# Designing an antibody Fv against a bacterial ABM domain-containing protein

Target, a bacterial ABM domain-containing protein: MVIEIATIYVKEEAEVEFVTDFAKGLEVLNRQPGCQGLRWGKRVEPELAYVLEVEWTNIEDHFNFRGTEDYVTFGGFFRQYLSQPPEVVHFEPDN

Starting Fv, with heavy (HC) and light (LC) chains each numbered sequentially: VH: EVKLEESGGGLVQPGGSMKLSCAASGFIFSAFAMDWVRQSPEKGLEWVAEITDGLEGYAIHYAESVKGRFTVSRDDSKSSVYLQMNSLRAEDTGIYYCSGLIFYYWGQGTLVTVSA VL: QVVLTQSPGIMSASPGEKVTITCSASSSAYNMYWFQQKPGTSPKLWIYSASHLMSGVPARFRGSGSGTSYSLTISRMEAEDAATYYCQQHNWDSHTFGGGTKLEIK

A model of the two together, with the target as the first chain:
Amino acid sequence: MVIEIATIYVKEEAEVEFVTDFAKGLEVLNRQPGCQGLRWGKRVEPELAYVLEVEWTNIEDHFNFRGTEDYVTFGGFFRQYLSQPPEVVHFEPDN
Amino acid sequence: EVKLEESGGGLVQPGGSMKLSCAASGFIFSAFAMDWVRQSPEKGLEWVAEITDGLEGYAIHYAESVKGRFTVSRDDSKSSVYLQMNSLRAEDTGIYYCSGLIFYYWGQGTLVTVSA
Amino acid sequence: QVVLTQSPGIMSASPGEKVTITCSASSSAYNMYWFQQKPGTSPKLWIYSASHLMSGVPARFRGSGSGTSYSLTISRMEAEDAATYYCQQHNWDSHTFGGGTKLEIK
Repeated sequence: MVIEIATIYVKEEAEVEFVTDFAKGLEVLNRQPGCQGLRWGKRVEPELAYVLEVEWTNIEDHFNFRGTEDYVTFGGFFRQYLSQPPEVVHFEPDN
Repeated sequence: EVKLEESGGGLVQPGGSMKLSCAASGFIFSAFAMDWVRQSPEKGLEWVAEITDGLEGYAIHYAESVKGRFTVSRDDSKSSVYLQMNSLRAEDTGIYYCSGLIFYYWGQGTLVTVSA
Repeated sequence: QVVLTQSPGIMSASPGEKVTITCSASSSAYNMYWFQQKPGTSPKLWIYSASHLMSGVPARFRGSGSGTSYSLTISRMEAEDAATYYCQQHNWDSHTFGGGTKLEIK
């Protein structure tokens, strides 16, 4: 089991639209094979960013998602609102 | 119709440099990772490099055999991916393919020959 | 990086024979892909995620395996199945191929 952490940088003028549309996109992500759960929220620290946490059964389930039509649909909900590319890491939780 | 077209191959001497290009059409190029794969009679298919889409952070990965010598890049506005190859060796000889959508789409390849 | 070893390197099969091609990984692998390649053409993705046939792949093909041991099986060899087959594994940061198996019709 691995945890994906994505830091998502959002244009200030588009935050309201991002929150609405990203939530719709997360419905697509939530039903993907190997997605065991997700949560997200606004980062407390400056600059404007949101953090998405996804629990994957295997890191390869995230890789497989990248090759699907659903991945294009997911990104299409919100990519126009981003101020820069997201930062994505994975870790294996100790507990 | 998806189309990937490699170009820039040819004959080069050992130690030389060459830049390959791949022009894509028929799909949303900016949404997908792009890869370079080469093929030779001795080794068959060999993955060379990956550059991910912007949603995955434009992450870059290389095969150990080319790390430090090759540079992959992309230009989403031109729907193109590139491979800069430096310090070329005889073992880099082969057909170079670009591939997309996690190896679902392949170009026809461009031949690179590294020979004195 | 994960090393994939395909076996056999070359084989022949008569029409109607069952064919099995193996792919062994040096460490646990996921998302095993199989490619078919005929002379003078680019590789074609044939099987993805170890066992899922690409659209248009005949039902006589089967992929199976997990961990370090994978196989591609043809239940009844046909002449059009003569090709070179490659396995490929996907770690997050590498996508290594096996050495290939040349399958000939006899």

All structures and outcomes here come from computed predictions, not from measurements of binding.

## Step 1

Q: What does LC Tyr30Arg, in CDR-L1, do to the starting design?

A: The variant is predicted to bind worse, so the starting design stays. Neither has a reliable pose, leaving no contacts to explain the difference.

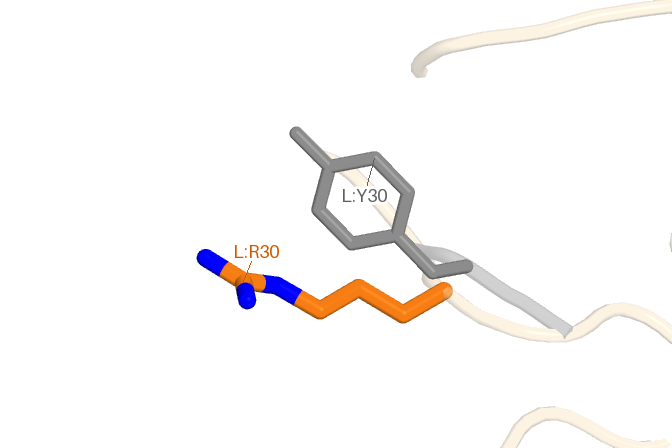
LC Tyr30Arg with the old binder overlaid on the new pose, old side chain gray and new orange; target residues, blue in these close-ups, are too distant to appear. Throughout, dashed lines are the polar contacts of just the one model drawn; some don't hold up in repeat predictions, and the text doesn't count them.

## Step 2

Q: What follows from HC Phe32Tyr, in CDR-H1?

A: The modelled interface improves, and this becomes the best design so far. A credible pose emerges, with Tyr32 against the target's helical Gly67 and Val72. The added hydroxyl may suit a partly exposed site, keeping the ring while allowing hydrogen bonds.

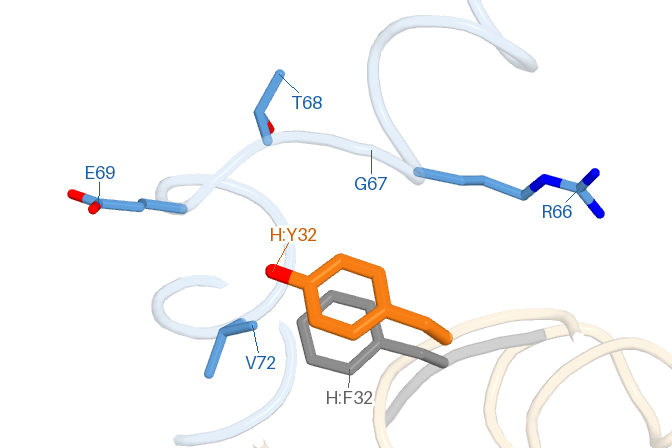
HC Phe32Tyr with target Arg66, Gly67, Thr68, Glu69 and Val72.

## Step 3

Q: How does pairing HC Gly57Arg, in CDR-H2, with LC Tyr30Leu turn out?

A: Predicted binding is far worse, and both are dropped. Gly57 grazed target Pro85 and Pro86, while Tyr30 lay against target Asn58 and Glu60 and hydrogen-bonded to Asp61. Arginine adds bulk and leucine removes a hydroxyl, but the pose becomes uncertain and neither can be singled out.

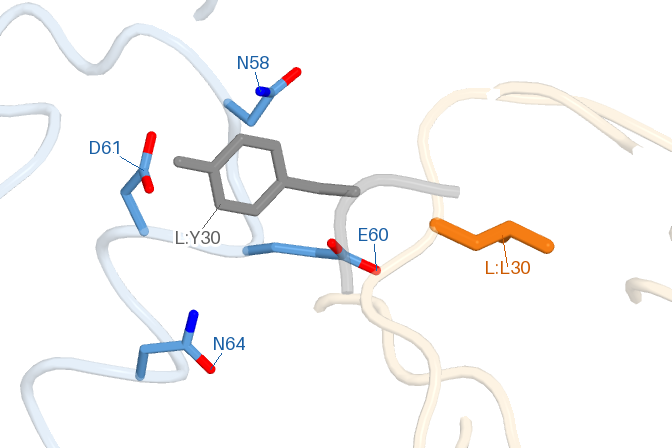
LC Tyr30Leu, overlaid on the earlier design's pose, with target Asn58, Glu60, Asp61 and Asn64.

## Step 4

Q: What is the effect of HC Leu55Trp, in CDR-H2?

A: The modelled interaction gets much weaker, so leucine stays. It nestled among target Tyr71, Gly75, Phe78 and Arg79, a largely nonpolar helical patch. Tryptophan yields no dependable pose, perhaps because it is too large for the site.

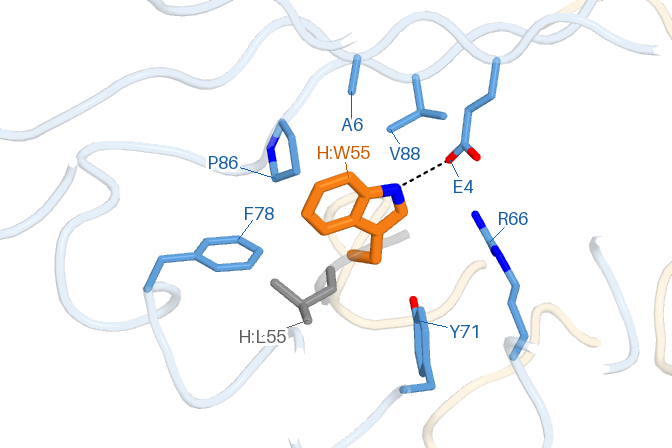
HC Leu55Trp with target Glu4, Ala6, Arg66, Tyr71, Phe78, Pro86 and Val88.

## Step 5

Q: What about HC Leu55Val together with LC Tyr30Arg?

A: The modelled interface deteriorates sharply, and the pair is discarded. No trustworthy pose remains. Valine may be too short to reach the patch around target Phe78, but Arg30 was unfavorable alone in step 1 and could also contribute.

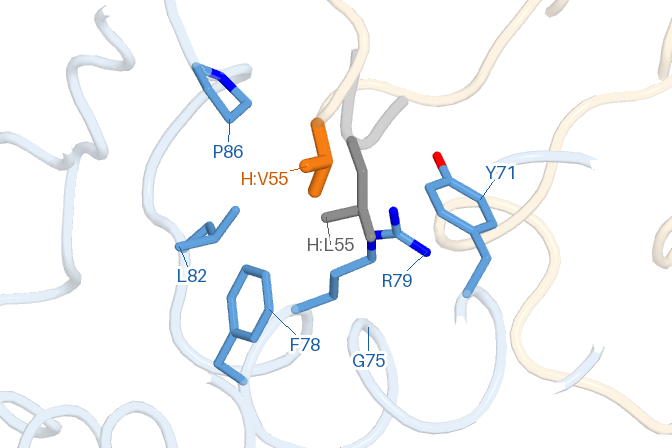
HC Leu55Val with target Tyr71, Gly75, Phe78, Arg79, Leu82 and Pro86.

## Step 6

Q: How does the design respond to HC Gly54Trp, in CDR-H2?

A: It is predicted to bind worse, and the mutation is set aside. Glycine only brushed target Pro85 and Pro86, whereas tryptophan rests on Arg79, Leu82, Gln84 and Pro85. However, HC Leu55 loses target Arg79 and LC Trp92 loses target Arg66, suggesting that the large ring displaces existing packing.

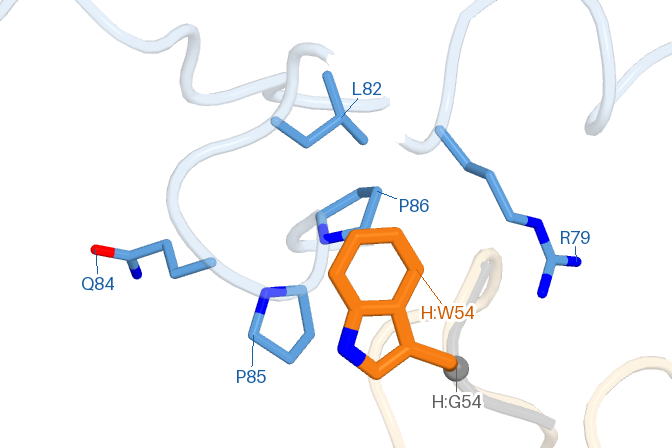
HC Gly54Trp with target Arg79, Leu82, Gln84, Pro85 and Pro86.

## Step 7

Q: What happens with HC Glu56Gln and HC Gly57Leu, both in CDR-H2?

A: The modelled interaction weakens greatly, and neither is kept. Glu56 hydrogen-bonded to target His62 and Tyr71 and lay against Arg66; the variant cannot be placed reliably. Losing the charge could weaken those bonds, or the loop may need glycine's flexibility at 57.

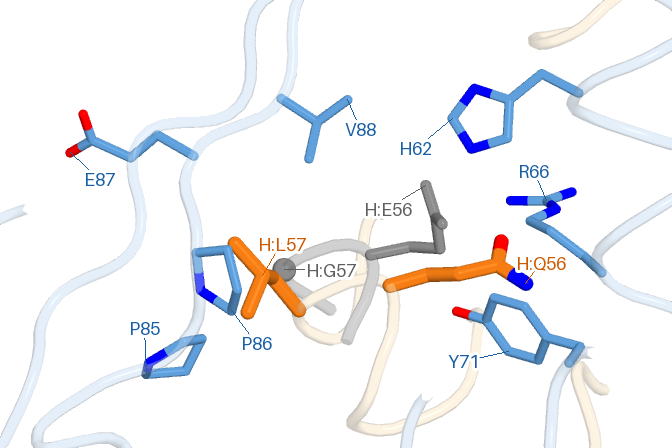
HC Glu56Gln and Gly57Leu, overlaid on the earlier design's pose, with target His62, Arg66, Tyr71, Pro85, Pro86, Glu87 and Val88.

## Step 8

Q: Where do HC Tyr32Asp and LC Tyr30Ile lead?

A: This variant is predicted to bind far worse, so the step 2 design stands. Its pose is uncertain. Aspartate removes the ring that covered target Gly67 and Val72, and isoleucine cannot hydrogen-bond to target Asp61 as Tyr30 did; their separate effects are unknown.

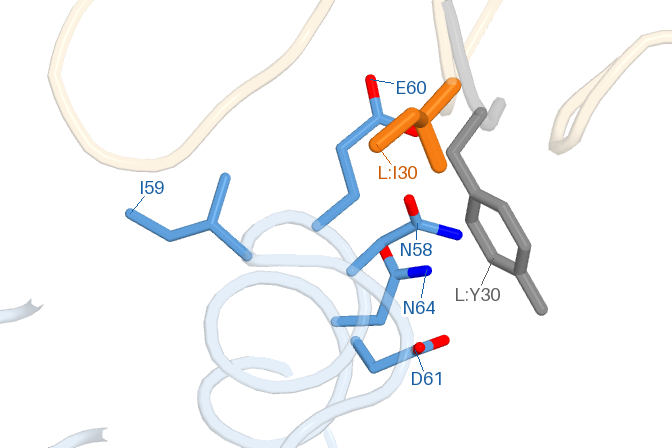
LC Tyr30Ile, overlaid on the earlier design's pose, with target Asn58, Ile59, Glu60, Asp61 and Asn64.

## Step 9

Q: What results from HC Gly54Glu combined with LC Tyr30Gly?

A: The modelled interface improves greatly, and both mutations enter the best design so far. Glu54 forms a salt bridge with target Arg79 and leans on Pro85. Gly30 gives up tyrosine's contacts and only skims target Glu60, while HC Tyr32 loses target Gly67. Charge pairing may help, as may extra room at CDR-L1, but neither mutation is tested alone.

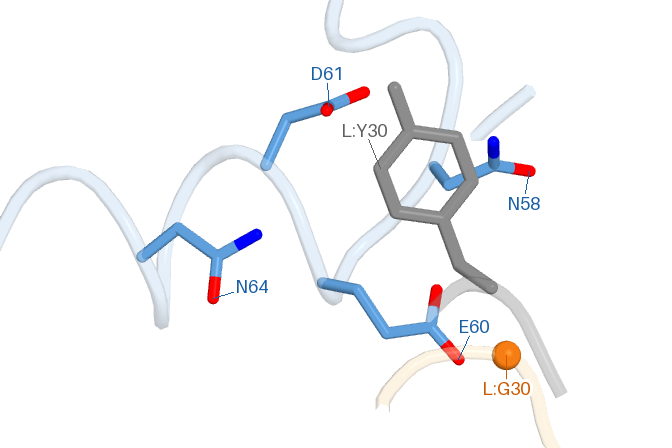
LC Tyr30Gly with target Asn58, Glu60, Asp61 and Asn64.

## Step 10

Q: What does HC Ile102Asn, in CDR-H3, change?

A: The modelled interaction gets stronger, and Asn102 is carried forward. It keeps isoleucine's packing on target Phe63, Arg66 and Gly67 and adds hydrogen bonds to Arg66 and the Phe63 backbone. HC Phe103 also gains contact with Phe63. These gains apparently outweigh HC Glu56 now lying near the like-charged target Glu4.

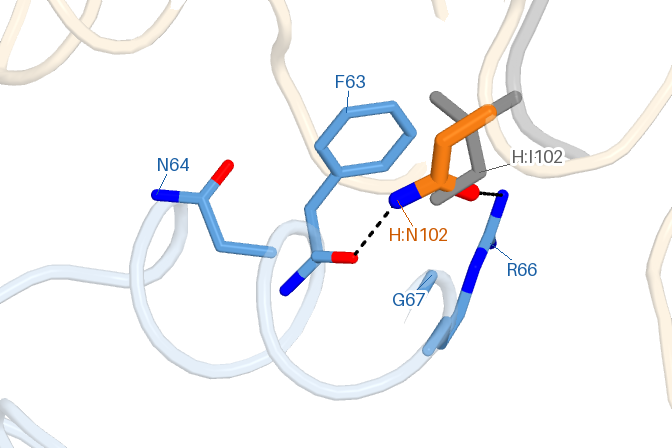
HC Ile102Asn with target Phe63, Asn64, Arg66 and Gly67.

## Step 11

Q: How does HC Thr52Ile, in CDR-H2, compare with the best design so far?

A: Predicted binding is about the same, and threonine is retained. Isoleucine presses against target Arg66, which threonine scarcely reached, but HC Glu56 loses its own packing there. One contact seems to replace another.

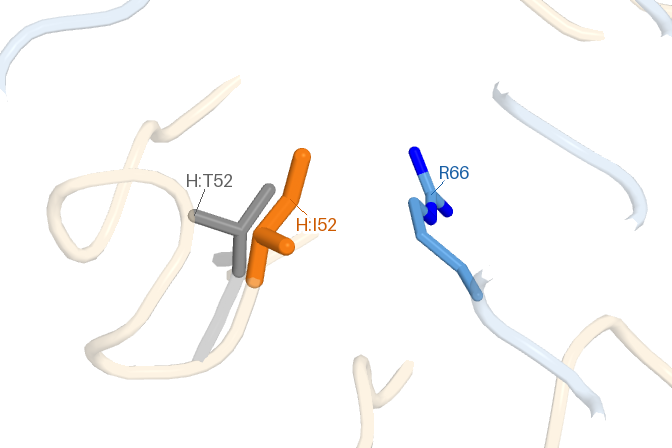
HC Thr52Ile with target Arg66.

## Step 12

Q: What comes of HC Leu101Ala, in CDR-H3?

A: The design is predicted to bind better and becomes the best design so far. Leucine had no consistent target contact, and alanine just grazes target Gly67. Elsewhere, HC Ala31 gains packing on target Val72, while HC Glu54 loses its salt bridge to target Arg79. The effect looks indirect, perhaps a resettling of the loops.

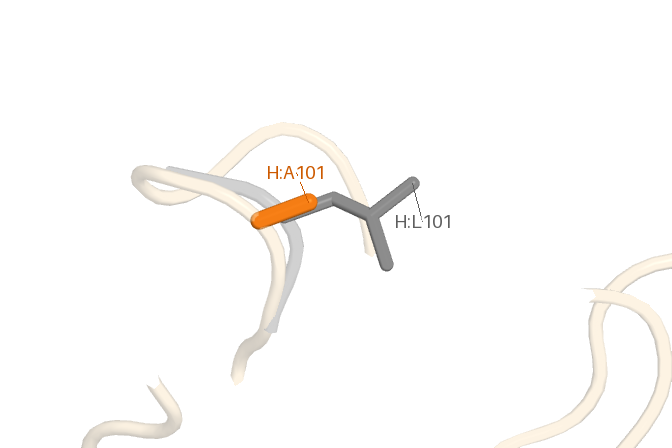
HC Leu101Ala, with no target residue near enough to be drawn.

## Step 13

Q: What is the outcome of HC Asn102Val with LC Trp92Ser, in CDR-L3?

A: The modelled interface deteriorates severely, and both are rejected. Valine keeps asparagine's packing but not its hydrogen bonds. Trp92 spanned target Ile59, His62, Phe63, Arg66 and His90, whereas serine hardly reaches Ile59. HC Glu56 also loses packing on target Tyr71, and LC Gly30 its backbone hydrogen bond to target Glu60. Both mutations plausibly contribute.

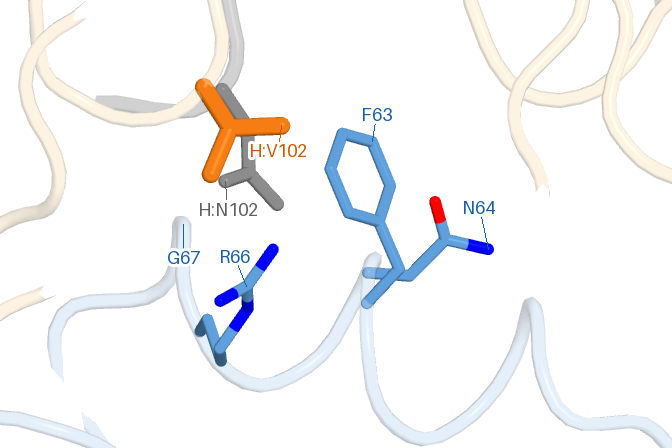
HC Asn102Val with target Phe63, Asn64, Arg66 and Gly67.

## Step 14

Q: How do HC Asn102Ile and LC Gly30Ser fare together?

A: The modelled interaction becomes far weaker, so neither is adopted. Isoleucine reverses step 10, forfeiting the hydrogen bonds, and Ser30 lacks glycine's backbone bond to target Glu60. LC Asn31 gains target Phe63, but HC Phe103 loses it, HC Glu56 slips off target Tyr71, and the salt bridge from HC Glu50 to target Arg66 disappears. Step 10 implicates isoleucine; serine's share is unclear.

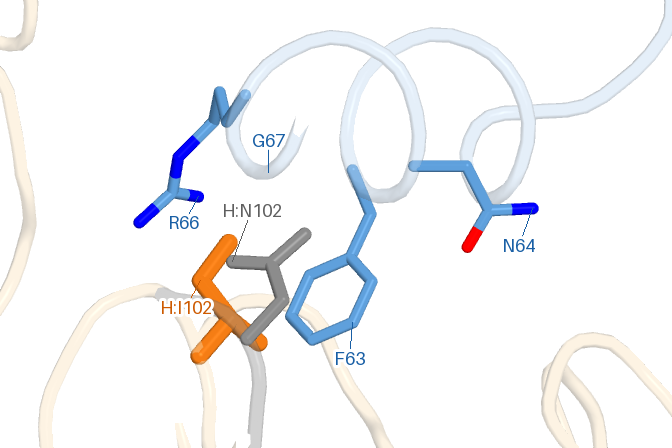
HC Asn102Ile with target Phe63, Asn64, Arg66 and Gly67.

## Step 15

Q: What do HC Tyr58Phe, in CDR-H2, and LC Trp92Ile do?

A: Predicted binding is worse, and the step 12 design stands. Phe58 rests on target Pro85 as tyrosine did, but Ile92 holds only target Ile59 and His90, losing His62, Phe63 and Arg66. HC Leu55, Glu56 and Asn102 also lose contacts. The missing tryptophan ring is the likelier cause, though it is not isolated.

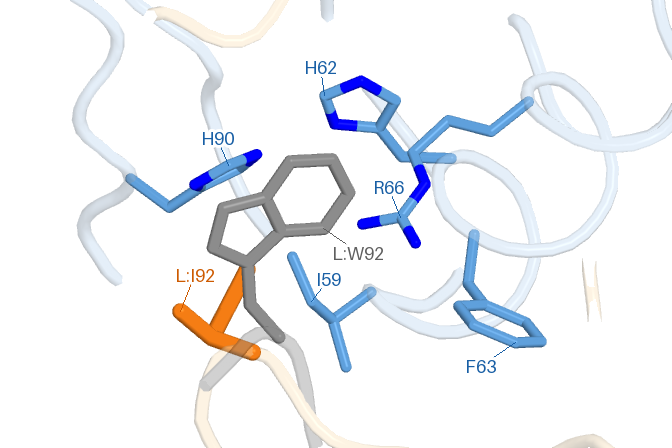
LC Trp92Ile with target Ile59, His62, Phe63, Arg66 and His90.

## Step 16

Q: What effect does HC Glu50Trp, in CDR-H2, have?

A: The variant is predicted to bind much worse, so glutamate stays. Glu50 formed a salt bridge with target Arg66, and tryptophan leaves no convincing pose. Lost charge pairing, added bulk or both could be responsible.

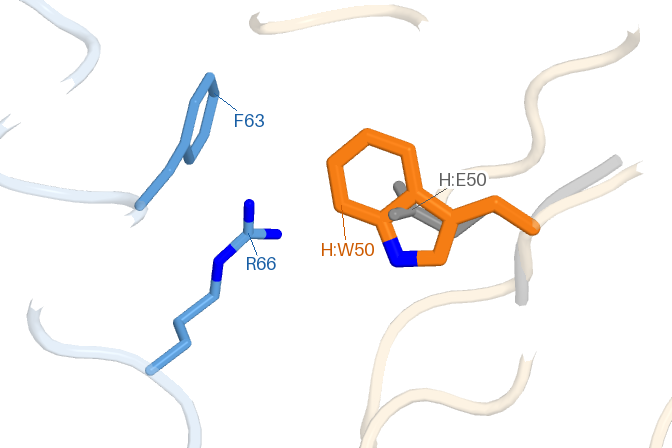
HC Glu50Trp with target Phe63 and Arg66.

## Step 17

Q: How does HC Leu55Asn affect the design?

A: The modelled interface deteriorates heavily, and leucine remains. Of target Tyr71, Gly75 and Phe78, asparagine reaches only Phe78, and LC Gln89 loses a hydrogen bond to target Glu60. Taken with the tryptophan and valine variants, this suggests the patch needs both leucine's shape and its nonpolar surface.

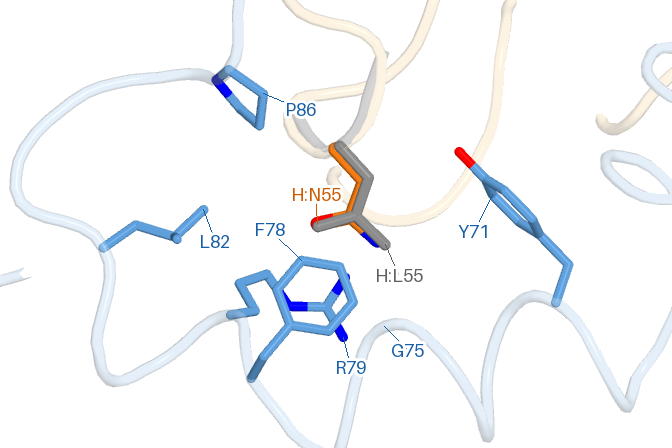
HC Leu55Asn with target Tyr71, Gly75, Phe78, Arg79, Leu82 and Pro86.

## The resulting design

The best overall is the step 12 design, carrying HC Phe32Tyr, Gly54Glu, Leu101Ala and Ile102Asn, plus LC Tyr30Gly. It has a confidently modelled interface and is predicted to bind far better than the start.

Final sequence: VH: EVKLEESGGGLVQPGGSMKLSCAASGFIFSAYAMDWVRQSPEKGLEWVAEITDELEGYAIHYAESVKGRFTVSRDDSKSSVYLQMNSLRAEDTGIYYCSGANFYYWGQGTLVTVSA VL: QVVLTQSPGIMSASPGEKVTITCSASSSAGNMYWFQQKPGTSPKLWIYSASHLMSGVPARFRGSGSGTSYSLTISRMEAEDAATYYCQQHNWDSHTFGGGTKLEIK

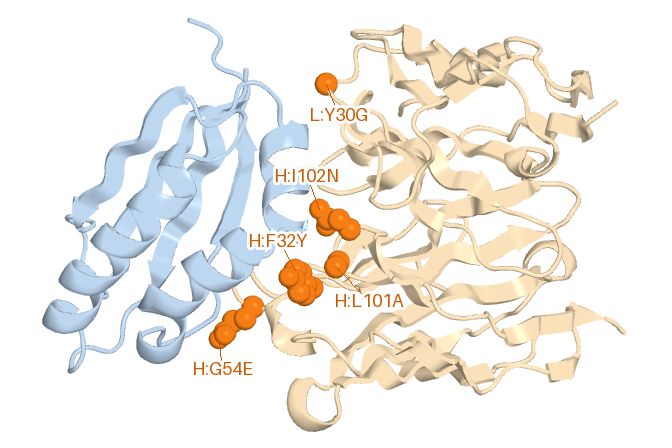
The whole final complex, target pale blue and binder pale orange, with side chains that differ from the start as orange spheres.

## What this target wants

Around target Phe63 and Arg66, the predictions favor aromatic packing alongside polar partners: a broad ring at LC Trp92, an acid at HC Glu50 and a small hydrogen-bonding amide at HC Asn102. HC Phe103 and LC Tyr33, His90 and His95 also surround Phe63, though they are never varied.

Further along, they favor HC Tyr32 over target Gly67 and Val72, where it also hydrogen-bonds to the Thr68 backbone, and a medium-sized nonpolar HC Leu55 against target Tyr71, Gly75 and Phe78. HC Glu56 supplies hydrogen bonds to target His62 and Tyr71. Alanine is preferred to leucine at HC 101. HC Glu54 and LC Gly30 are favored as a pair, although the Glu54 salt bridge does not persist.

The predictions argue against tryptophan at HC 50, 54 or 55, a polar residue at HC 55, and branched nonpolar residues at HC 102. With less certainty, since these changes come only in pairs, they also disfavor shrinking LC Trp92 or replacing HC Gly57.